The target is a carbonic anhydrase from Gammaproteobacteria.

Target sequence: MGLAAIDKNSTNSDKLLGRGATDHLPSKTLPRSGTPEKRVVIVTCMDTRINPYRIFNLREGEVHILRNAGGILTDDVIRSLLISQKLLNTNEILVVQHTKCGMVTFNDEELAKEIEAETTIRPSFEFGSFTDVYENVADSIVRLRKEKFLWRTTSVRGFVYDVDSDKLKEVEVTD

Starting minibinder: QEELSEEARELRRLFEENLEKSPQFKDVNADIEFESIKQKGDRKYAIFELDLTFSEEELERRLQ

Co-folded model of the target and the binder:
């Protein structure tokens, strides 16, 4: 039974995800500040099969993690990276996308038309679909290396995680 | 494929240098296997398969 047995009745089920029993356990391994200890930001897909802490053997407090549909570089990702670097002292960026990503299953124009038909409003933003995840990671690396807002960057690395085999592949770009 | 091998060797060298310089991965043994070089327009990129091995101490730290 383990850890959870003693704490199963410690909450009145007011916790949204039912984790109240473990929320009260003291831990000496909790991070002591919000500053990432490894000075790394991971930009990755929101796909439920991607667990950056497990894939990279990370603890809480070691990195910033930004997630969205596809693990792509939207304006908000650039905004967040800038804040992370300027205010929270990060300087390395990992872009992590994955095999069997849903972003390869549609065309932006066709999806926008479908949504407009359903809602009578065409989205004012692009979805960012792509056809080849390795190419998309390579493009992301090049864009980040050229981003003048992110001049503090000392390293940009890109990866494709294989959701079936649990293997990680790194993409490296010349120039 | 062999004419791309000079570019592949240069990309592998750059990759190995980056791995050695990344303190975030210094506690990790990585077996690196070159997989392929691809090209789209003027951009060339290399794909490497990584087999990451974490020490028993690091695995226990993650579980805490």
């Amino acid at each position: 039974m383990g850890l959870a047995a003693i704490d199963k009745n410690s909450t009145n089920s007011d916790k949204l995800l039912g984790r109240g029993a473990t929320d009260h356990l003291p831990s000496k391994t909790l991070p002591r500040s919000g500053t990432p200890e490894k000075r790394v930001v991971i930009v990755t897909c929101m796909d439920t099969r991607i667990n950056p802490y497990r894939i990279f053997n990370l603890r809480e407090g070691e990195v910033h993690i930004l997630r969205n549909a596809g693990g792509i570089l939207t304006d908000d990702v650039i905004r967040s990276l800038l804040i992370s670097q300027k205010l929270l002292n990060t300087n390395e960026i990992l872009v992590v996308q994955h095999t069997k990503c849903g972003m390869v299953t549609f065309n932006d124009e066709e999806l926008a038309k479908e949504i407009e038909a359903e809602t009578t409003i065409r989205p004012s933003f692009e979805f960012g679909s792509f056809t080849d995840v390795y190419e998309n990671v390579a493009d992301s690396i090049v864009r980040l290396r050229k981003e003048k807002f992110l001049w503090r960057t000392t390293s940009v690395r890109g990866f494709v995680y294989d959701v079936d085999s649990d293997k990680l592949k790194e993409v490296e770009v010349t120039d | 494929q062999e004419e791309l091998s000079e570019e592949a060797r240069e990309l592998r060298r750059l990759f190995e240098e980056n791995l050695e310089k990344s303190p975030q991965f210094k506690d990790v043994n990585a077996d690196i296997e070159f997989e392929s070089i691809k090209q789209k327009g003027d951009r060339k990129y290399a794909i490497f398969e990584l087999d990451l091995t974490f020490s028993e101490e690091e695995l226990e730290r993650r579980l805490q």

All structures and shifts in binding described here come from computation, not from experiment.

The first variant makes the binder changes K44→A and E58→D, and is predicted to leave binding about the same. In the second strand, A44 loses the backbone hydrogen bond that K44 makes with target T174, while D58 in the second helix gains one from its backbone to target N57. The loss and gain may offset each other. The starting design remains the reference, the best design so far, on which the next variant is built.

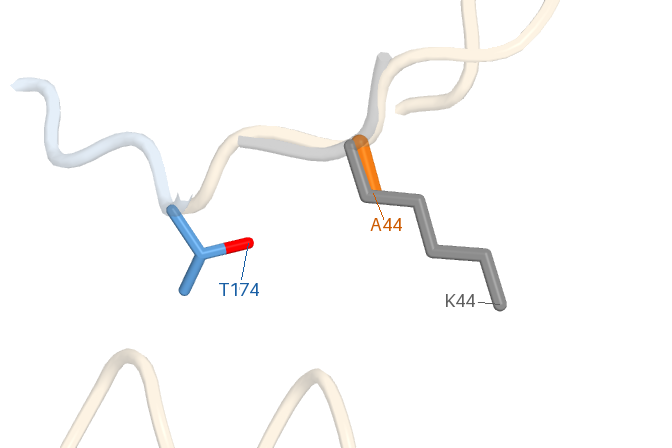
K44→A beside target T174, with the old side chain in gray, the new one in orange and the target in blue. Each close-up shows one of several predicted models, with close polar atoms joined by dashes; only those that persist from model to model count as bonds in the text.

I47→E with E49→W is expected to hurt greatly, and the variant cannot be placed reliably on the target. In the reference, second-strand I47 rests against target Y134 and K169, and E49 forms a salt bridge with target K167. Putting a charge on a hydrophobic contact while removing an ion pair could explain the result.

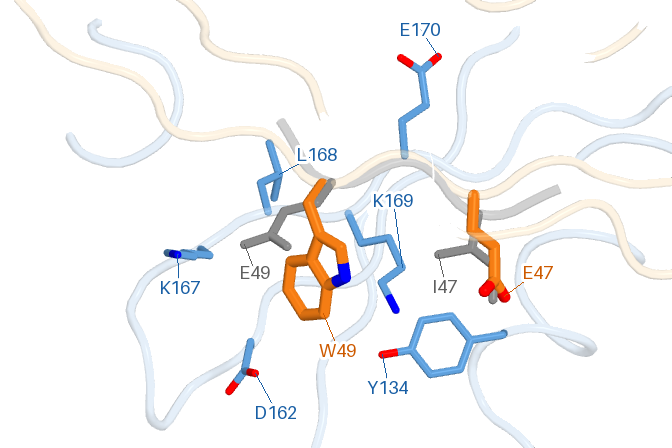
I47→E and E49→W near target Y134, K167 and K169.

Combining L19→N and R62→V is predicted to strengthen binding. In the first helix, L19 only grazes target R157, whereas the amide of N19 hydrogen-bonds to it. In the second helix, V62 keeps the contact with target N57 and adds target L58, a natural partner for a nonpolar side chain. Binder Q24 and R61 also gain hydrogen bonds to the target backbone. Either change could be responsible, and both enter the reference.

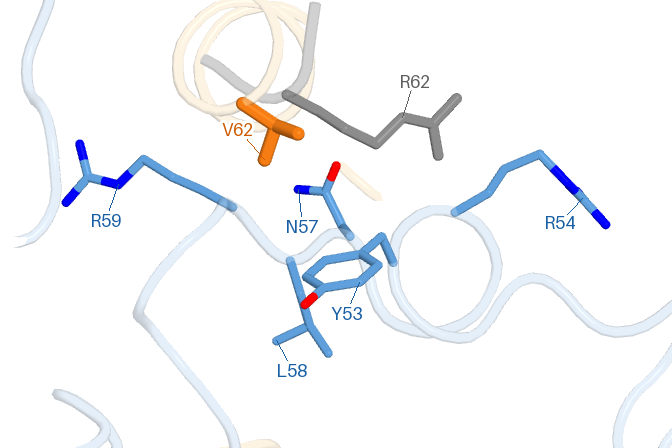
R62→V with target N57, L58 and R59.

F15→W and L50→V together are computed to be roughly neutral. W15, in the first helix, replaces packing against target E170 with a hydrogen bond to it. The shorter V50 keeps its strand's backbone bond to target L168 but no longer nestles against that residue or target F159. New packing by binder R43 and L52 may compensate, and the reference stays.

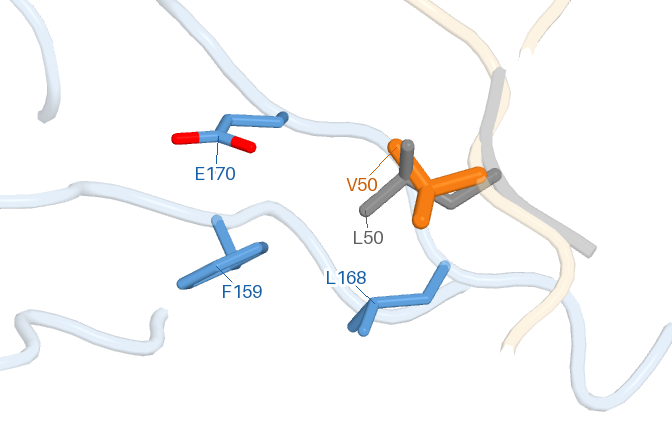
L50→V with target F159, L168 and E170.

A variant with N19→E and A46→R is expected to be a weaker binder. Despite its complementary charge, E19 fails to keep the hydrogen bond to target R157. R46, in the second strand, adds a salt bridge to target E172 and a hydrogen bond to target T174, but binder F15 and L50 lose packing. The new polar contacts apparently do not cover these losses.

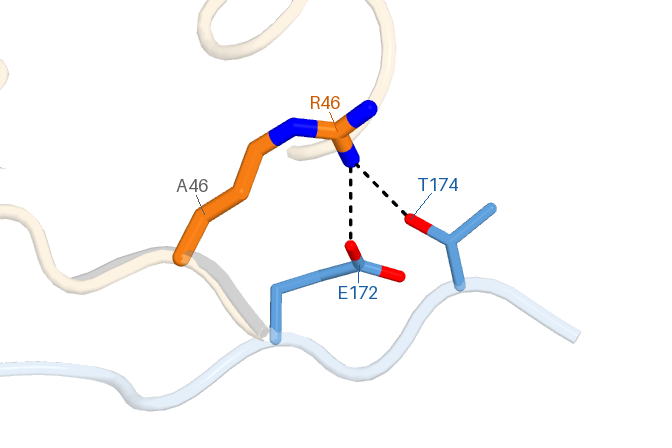
A46→R with target E172 and T174.

R43→K paired with I47→N is predicted to weaken binding sharply. Near the start of the second strand, K43 trades arginine's salt bridge with target D139 for one with target D175. N47 still meets target Y134 but loses target K169. A small polar amide is probably a poor substitute for isoleucine against an aromatic ring and the hydrocarbon stem of a lysine.

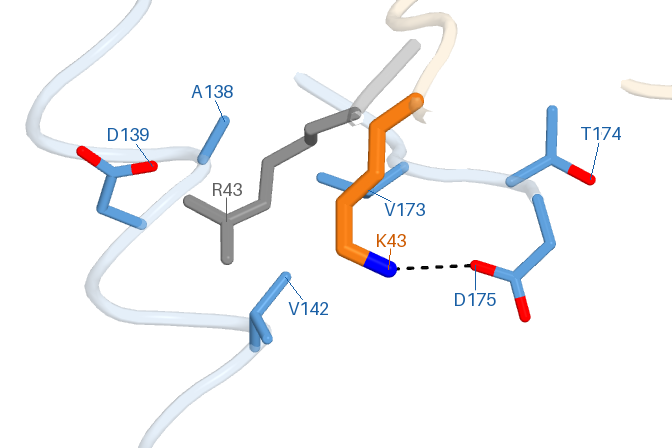
R43→K with target D139, V142, V173 and D175.

The trio R43→E, K44→Q and E58→M is expected to reduce affinity. E43 still lies against target V142, but gives up the salt bridge to target D139 and brings a negative charge close to target D175. Q44 and M58 retain most of the backbone bonding at their positions, so the charge reversal is the likeliest cause.

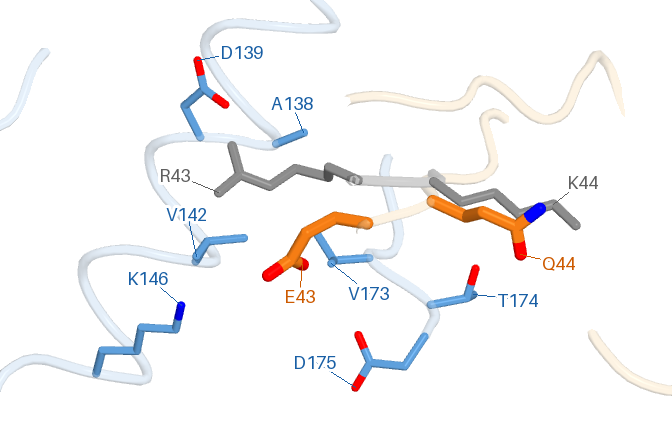
R43→E and K44→Q with target D139, V142, T174 and D175.

With R43→K and K44→R, predicted affinity is essentially unchanged, and so is the reference. This time K43 keeps the salt bridge to target D139, and R44 preserves the backbone pairing with target T174. Since lysine can be tolerated at 43, the earlier large loss more likely stems from I47→N.

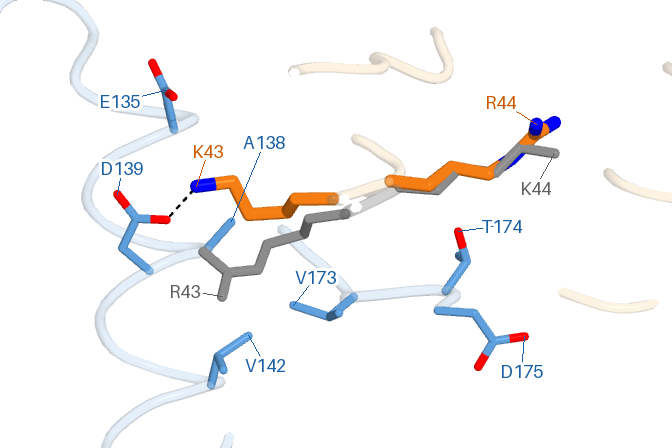
R43→K and K44→R with target D139, T174 and D175.

F25→I plus R43→A is computed to be unfavorable. From the loop after the first helix, the F25 ring reaches target F56, R157 and F159, while I25 merely brushes target L94 and R157. A43 is too short to hold any lasting contact. Both changes shrink a side chain that lay against the target, so both may contribute.

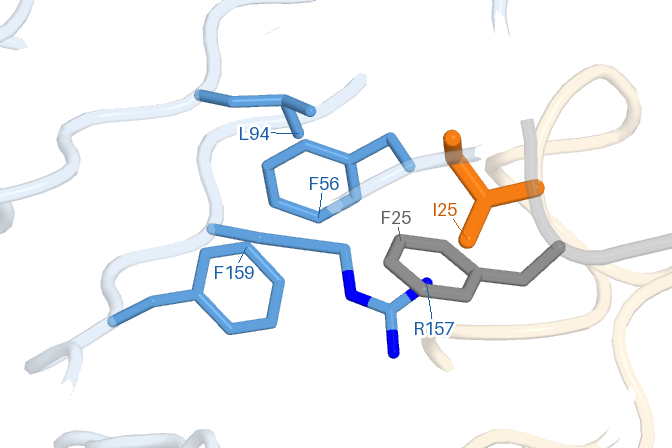
F25→I with target F56, L94, R157 and F159.

Introducing S22→P, E35→D and E58→K is expected to give a much weaker binder, and no dependable bound arrangement emerges. In the reference, loop residue S22 hydrogen-bonds to target E92, first-strand E35 forms a salt bridge with target K169, and the E58 backbone bonds to target N57. Proline lacks the hydroxyl and aspartate has less reach, but the cause cannot be singled out.

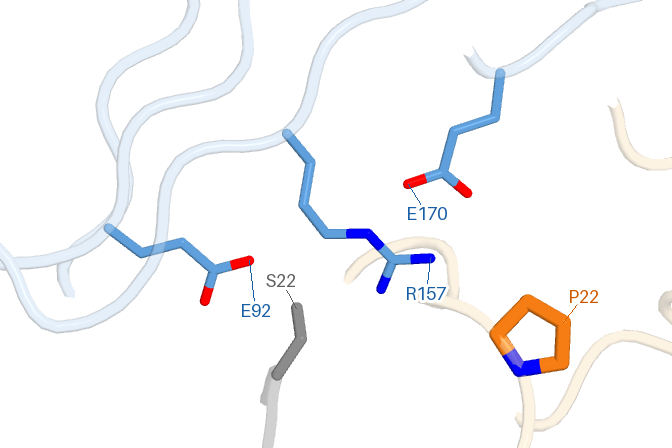
S22→P near target E92, R157 and E170, with the variant superimposed on the earlier design's pose.

F15→H, D42→K and A46→M are jointly predicted to weaken binding. H15 stays against target E170 and adds a hydrogen bond, while M46 gains contact with target E172 and T174. K42, in the loop between the strands, loses only a faint contact with target D175, and binder Q24 loses its bond to the backbone of target F56. These contacts do not clearly explain the decline.

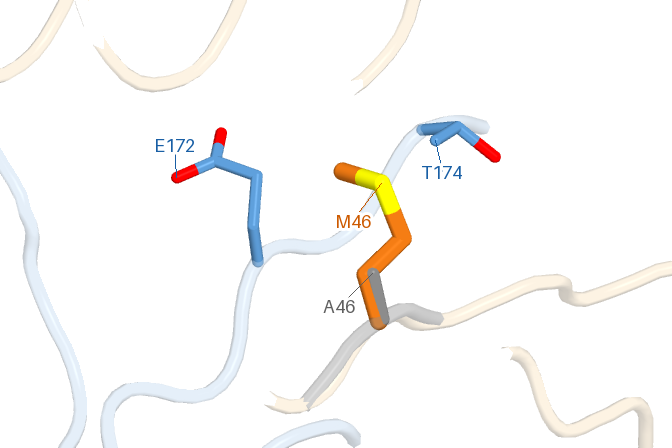
A46→M with target E172 and T174.

Making K40→Y alongside A46→R is expected to hurt. Y40, in the first strand, still touches target E135 but cannot form lysine's salt bridge, and binder R43 loses its own with target D139. R46 again pairs with target E172, and binder F15 again loses its packing against target E170. The recurrence suggests that a long side chain at 46 disturbs its neighbors.

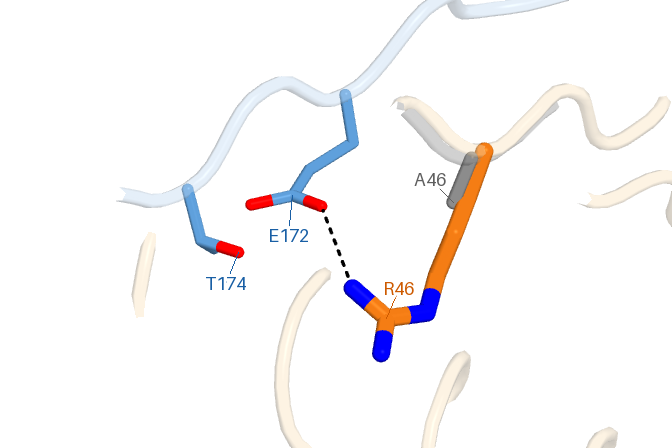
A46→R in the K40→Y variant, with target E172 and T174.

S22→D with L52→Y is computed to be strongly unfavorable. D22 gains a salt bridge to target R157, but sets a carboxylate beside target E92, where serine offers a hydrogen bond. At the end of the second strand, Y52 makes firmer contact with target L168 than leucine does. Repulsion at 22 is a plausible cause, though the bulkier tyrosine may also matter.

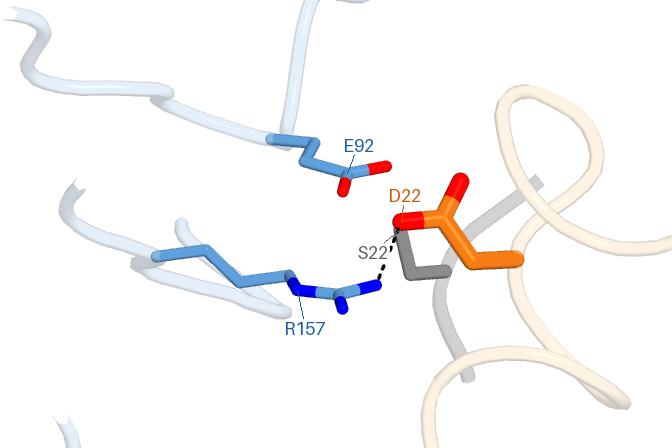
S22→D with target E92 and R157.

The second-strand changes F48→R and L50→K are expected to reduce affinity substantially. Both residues keep their backbone bonds, to target E170 and L168 respectively. However, K50 loses leucine's packing against target F159, L168 and E170, and binder F25 comes away from target R157 and F159. The added charges seem to disrupt a hydrophobic cluster that strand pairing alone cannot replace.

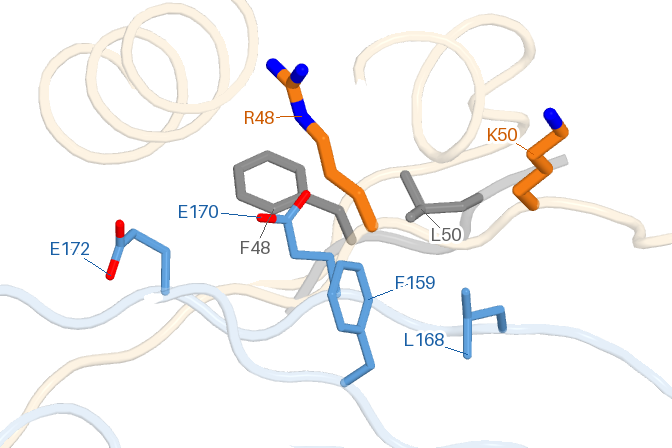
F48→R and L50→K with target F159, L168 and E170.

F15→V together with R43→Y is expected to enhance affinity. V15 maintains contact with target E170, and binder L11 gains packing against target E172 and V173. Y43 gives up the salt bridge but hydrogen-bonds to both the side chain and backbone of target D139, and lies against target A138, V142 and V173. A ring with a hydroxyl appears well suited to this nonpolar patch with an acidic rim, although its effect is not separated from that of V15. This variant becomes the reference.

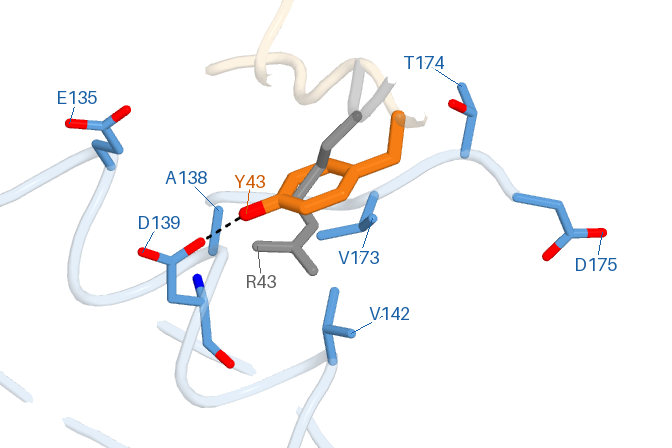
R43→Y with target A138, D139, V142 and V173.

A variant carrying L11→M, P23→S and F54→Y is expected to be a stronger binder. M11, in the first helix, touches target E172, V173 and T174, as leucine does. In the following loop, S23 hydrogen-bonds to the backbone of target K38, rests against that residue, and bonds through its own backbone to target E92, plausibly using the amide hydrogen that proline lacks. Y54, in the loop before the second helix, keeps target N57 but loses target F56. The contacts point most toward S23, without isolating it, and all three changes join the reference.

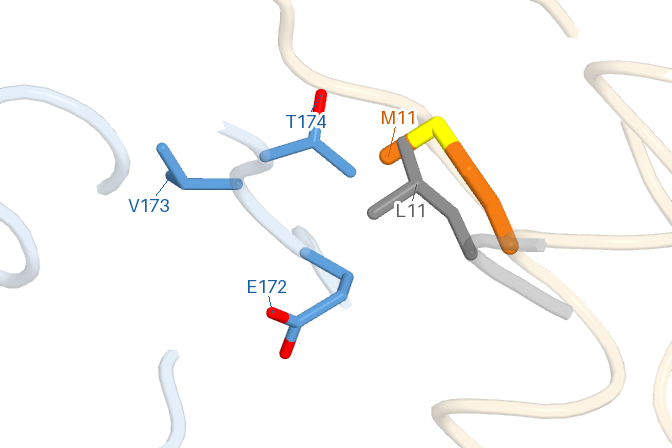
L11→M with target E172, V173 and T174.

For K26→P with K40→R, binding is predicted to weaken greatly. R40 retains the salt bridges that K40 now makes with target E135 and D139, though it packs less against the latter. Loop position 26 has no persistent target contact with either residue, and binder S23 loses its packing against target K38. Such small differences do not explain so large a drop, but proline may strain the loop.

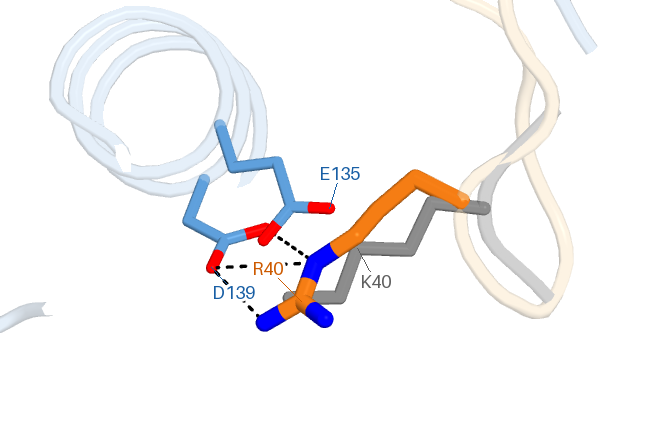
K40→R with target E135 and D139.

F25→R, K40→R and Y54→L are computed to be highly unfavorable in combination, leaving the binding mode uncertain. In the reference, F25 sits among target F56, L94, R157 and F159, a largely hydrophobic site whose positive charge would probably repel arginine. L54 also removes the ring that meets target N57. Because R40 appears in both this variant and the previous one, it too remains suspect.

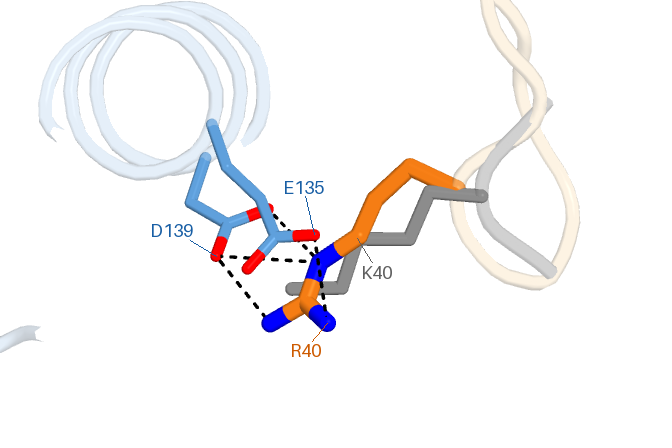
K40→R from the variant with F25→R and Y54→L, shown with target E135 and D139.

The best design overall carries L11→M, F15→V, L19→N, P23→S, R43→Y, F54→Y and R62→V. It has a confidently modelled interface and is expected to be a much stronger binder than the starting design.

Final sequence: QEELSEEAREMRRLVEENNEKSSQFKDVNADIEFESIKQKGDYKYAIFELDLTYSEEELERVLQ

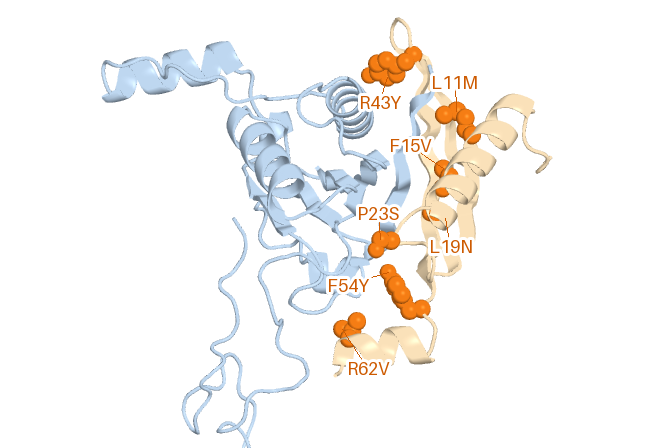
The final complex, with the target in pale blue, the binder in pale orange and the side chains that differ from the start as orange spheres.

The predictions favor a binder whose second strand pairs, through the backbones of positions 44, 46, 48 and 50, with the target strand running from L168 to T174. Hydrophobic side chains support this pairing: binder F25 and L50 near target F159, and binder I47 against target Y134 and K169. Binder Y45, never varied, lies against the target helix bearing Y134 and A138. Beside it, the favored designs use tyrosine at 43 to combine packing and hydrogen bonding, and a small alanine at 46.

Around this core, the predictions favor lysine at binder position 40 facing target E135 and D139, and glutamates at 35 and 49 facing target K169 and K167. They also favor neutral hydrogen-bonding residues at 19, 22 and 23 for target R157, E92 and K38, and valine at 62 beside target L58. Although these preferences come from combined changes, the patterns to avoid are consistent: polar or charged residues at the hydrophobic anchors, acids at 22 or 43 next to target acids, and long side chains at 46. An extra salt bridge is not expected to help when it costs packing or creates repulsion nearby.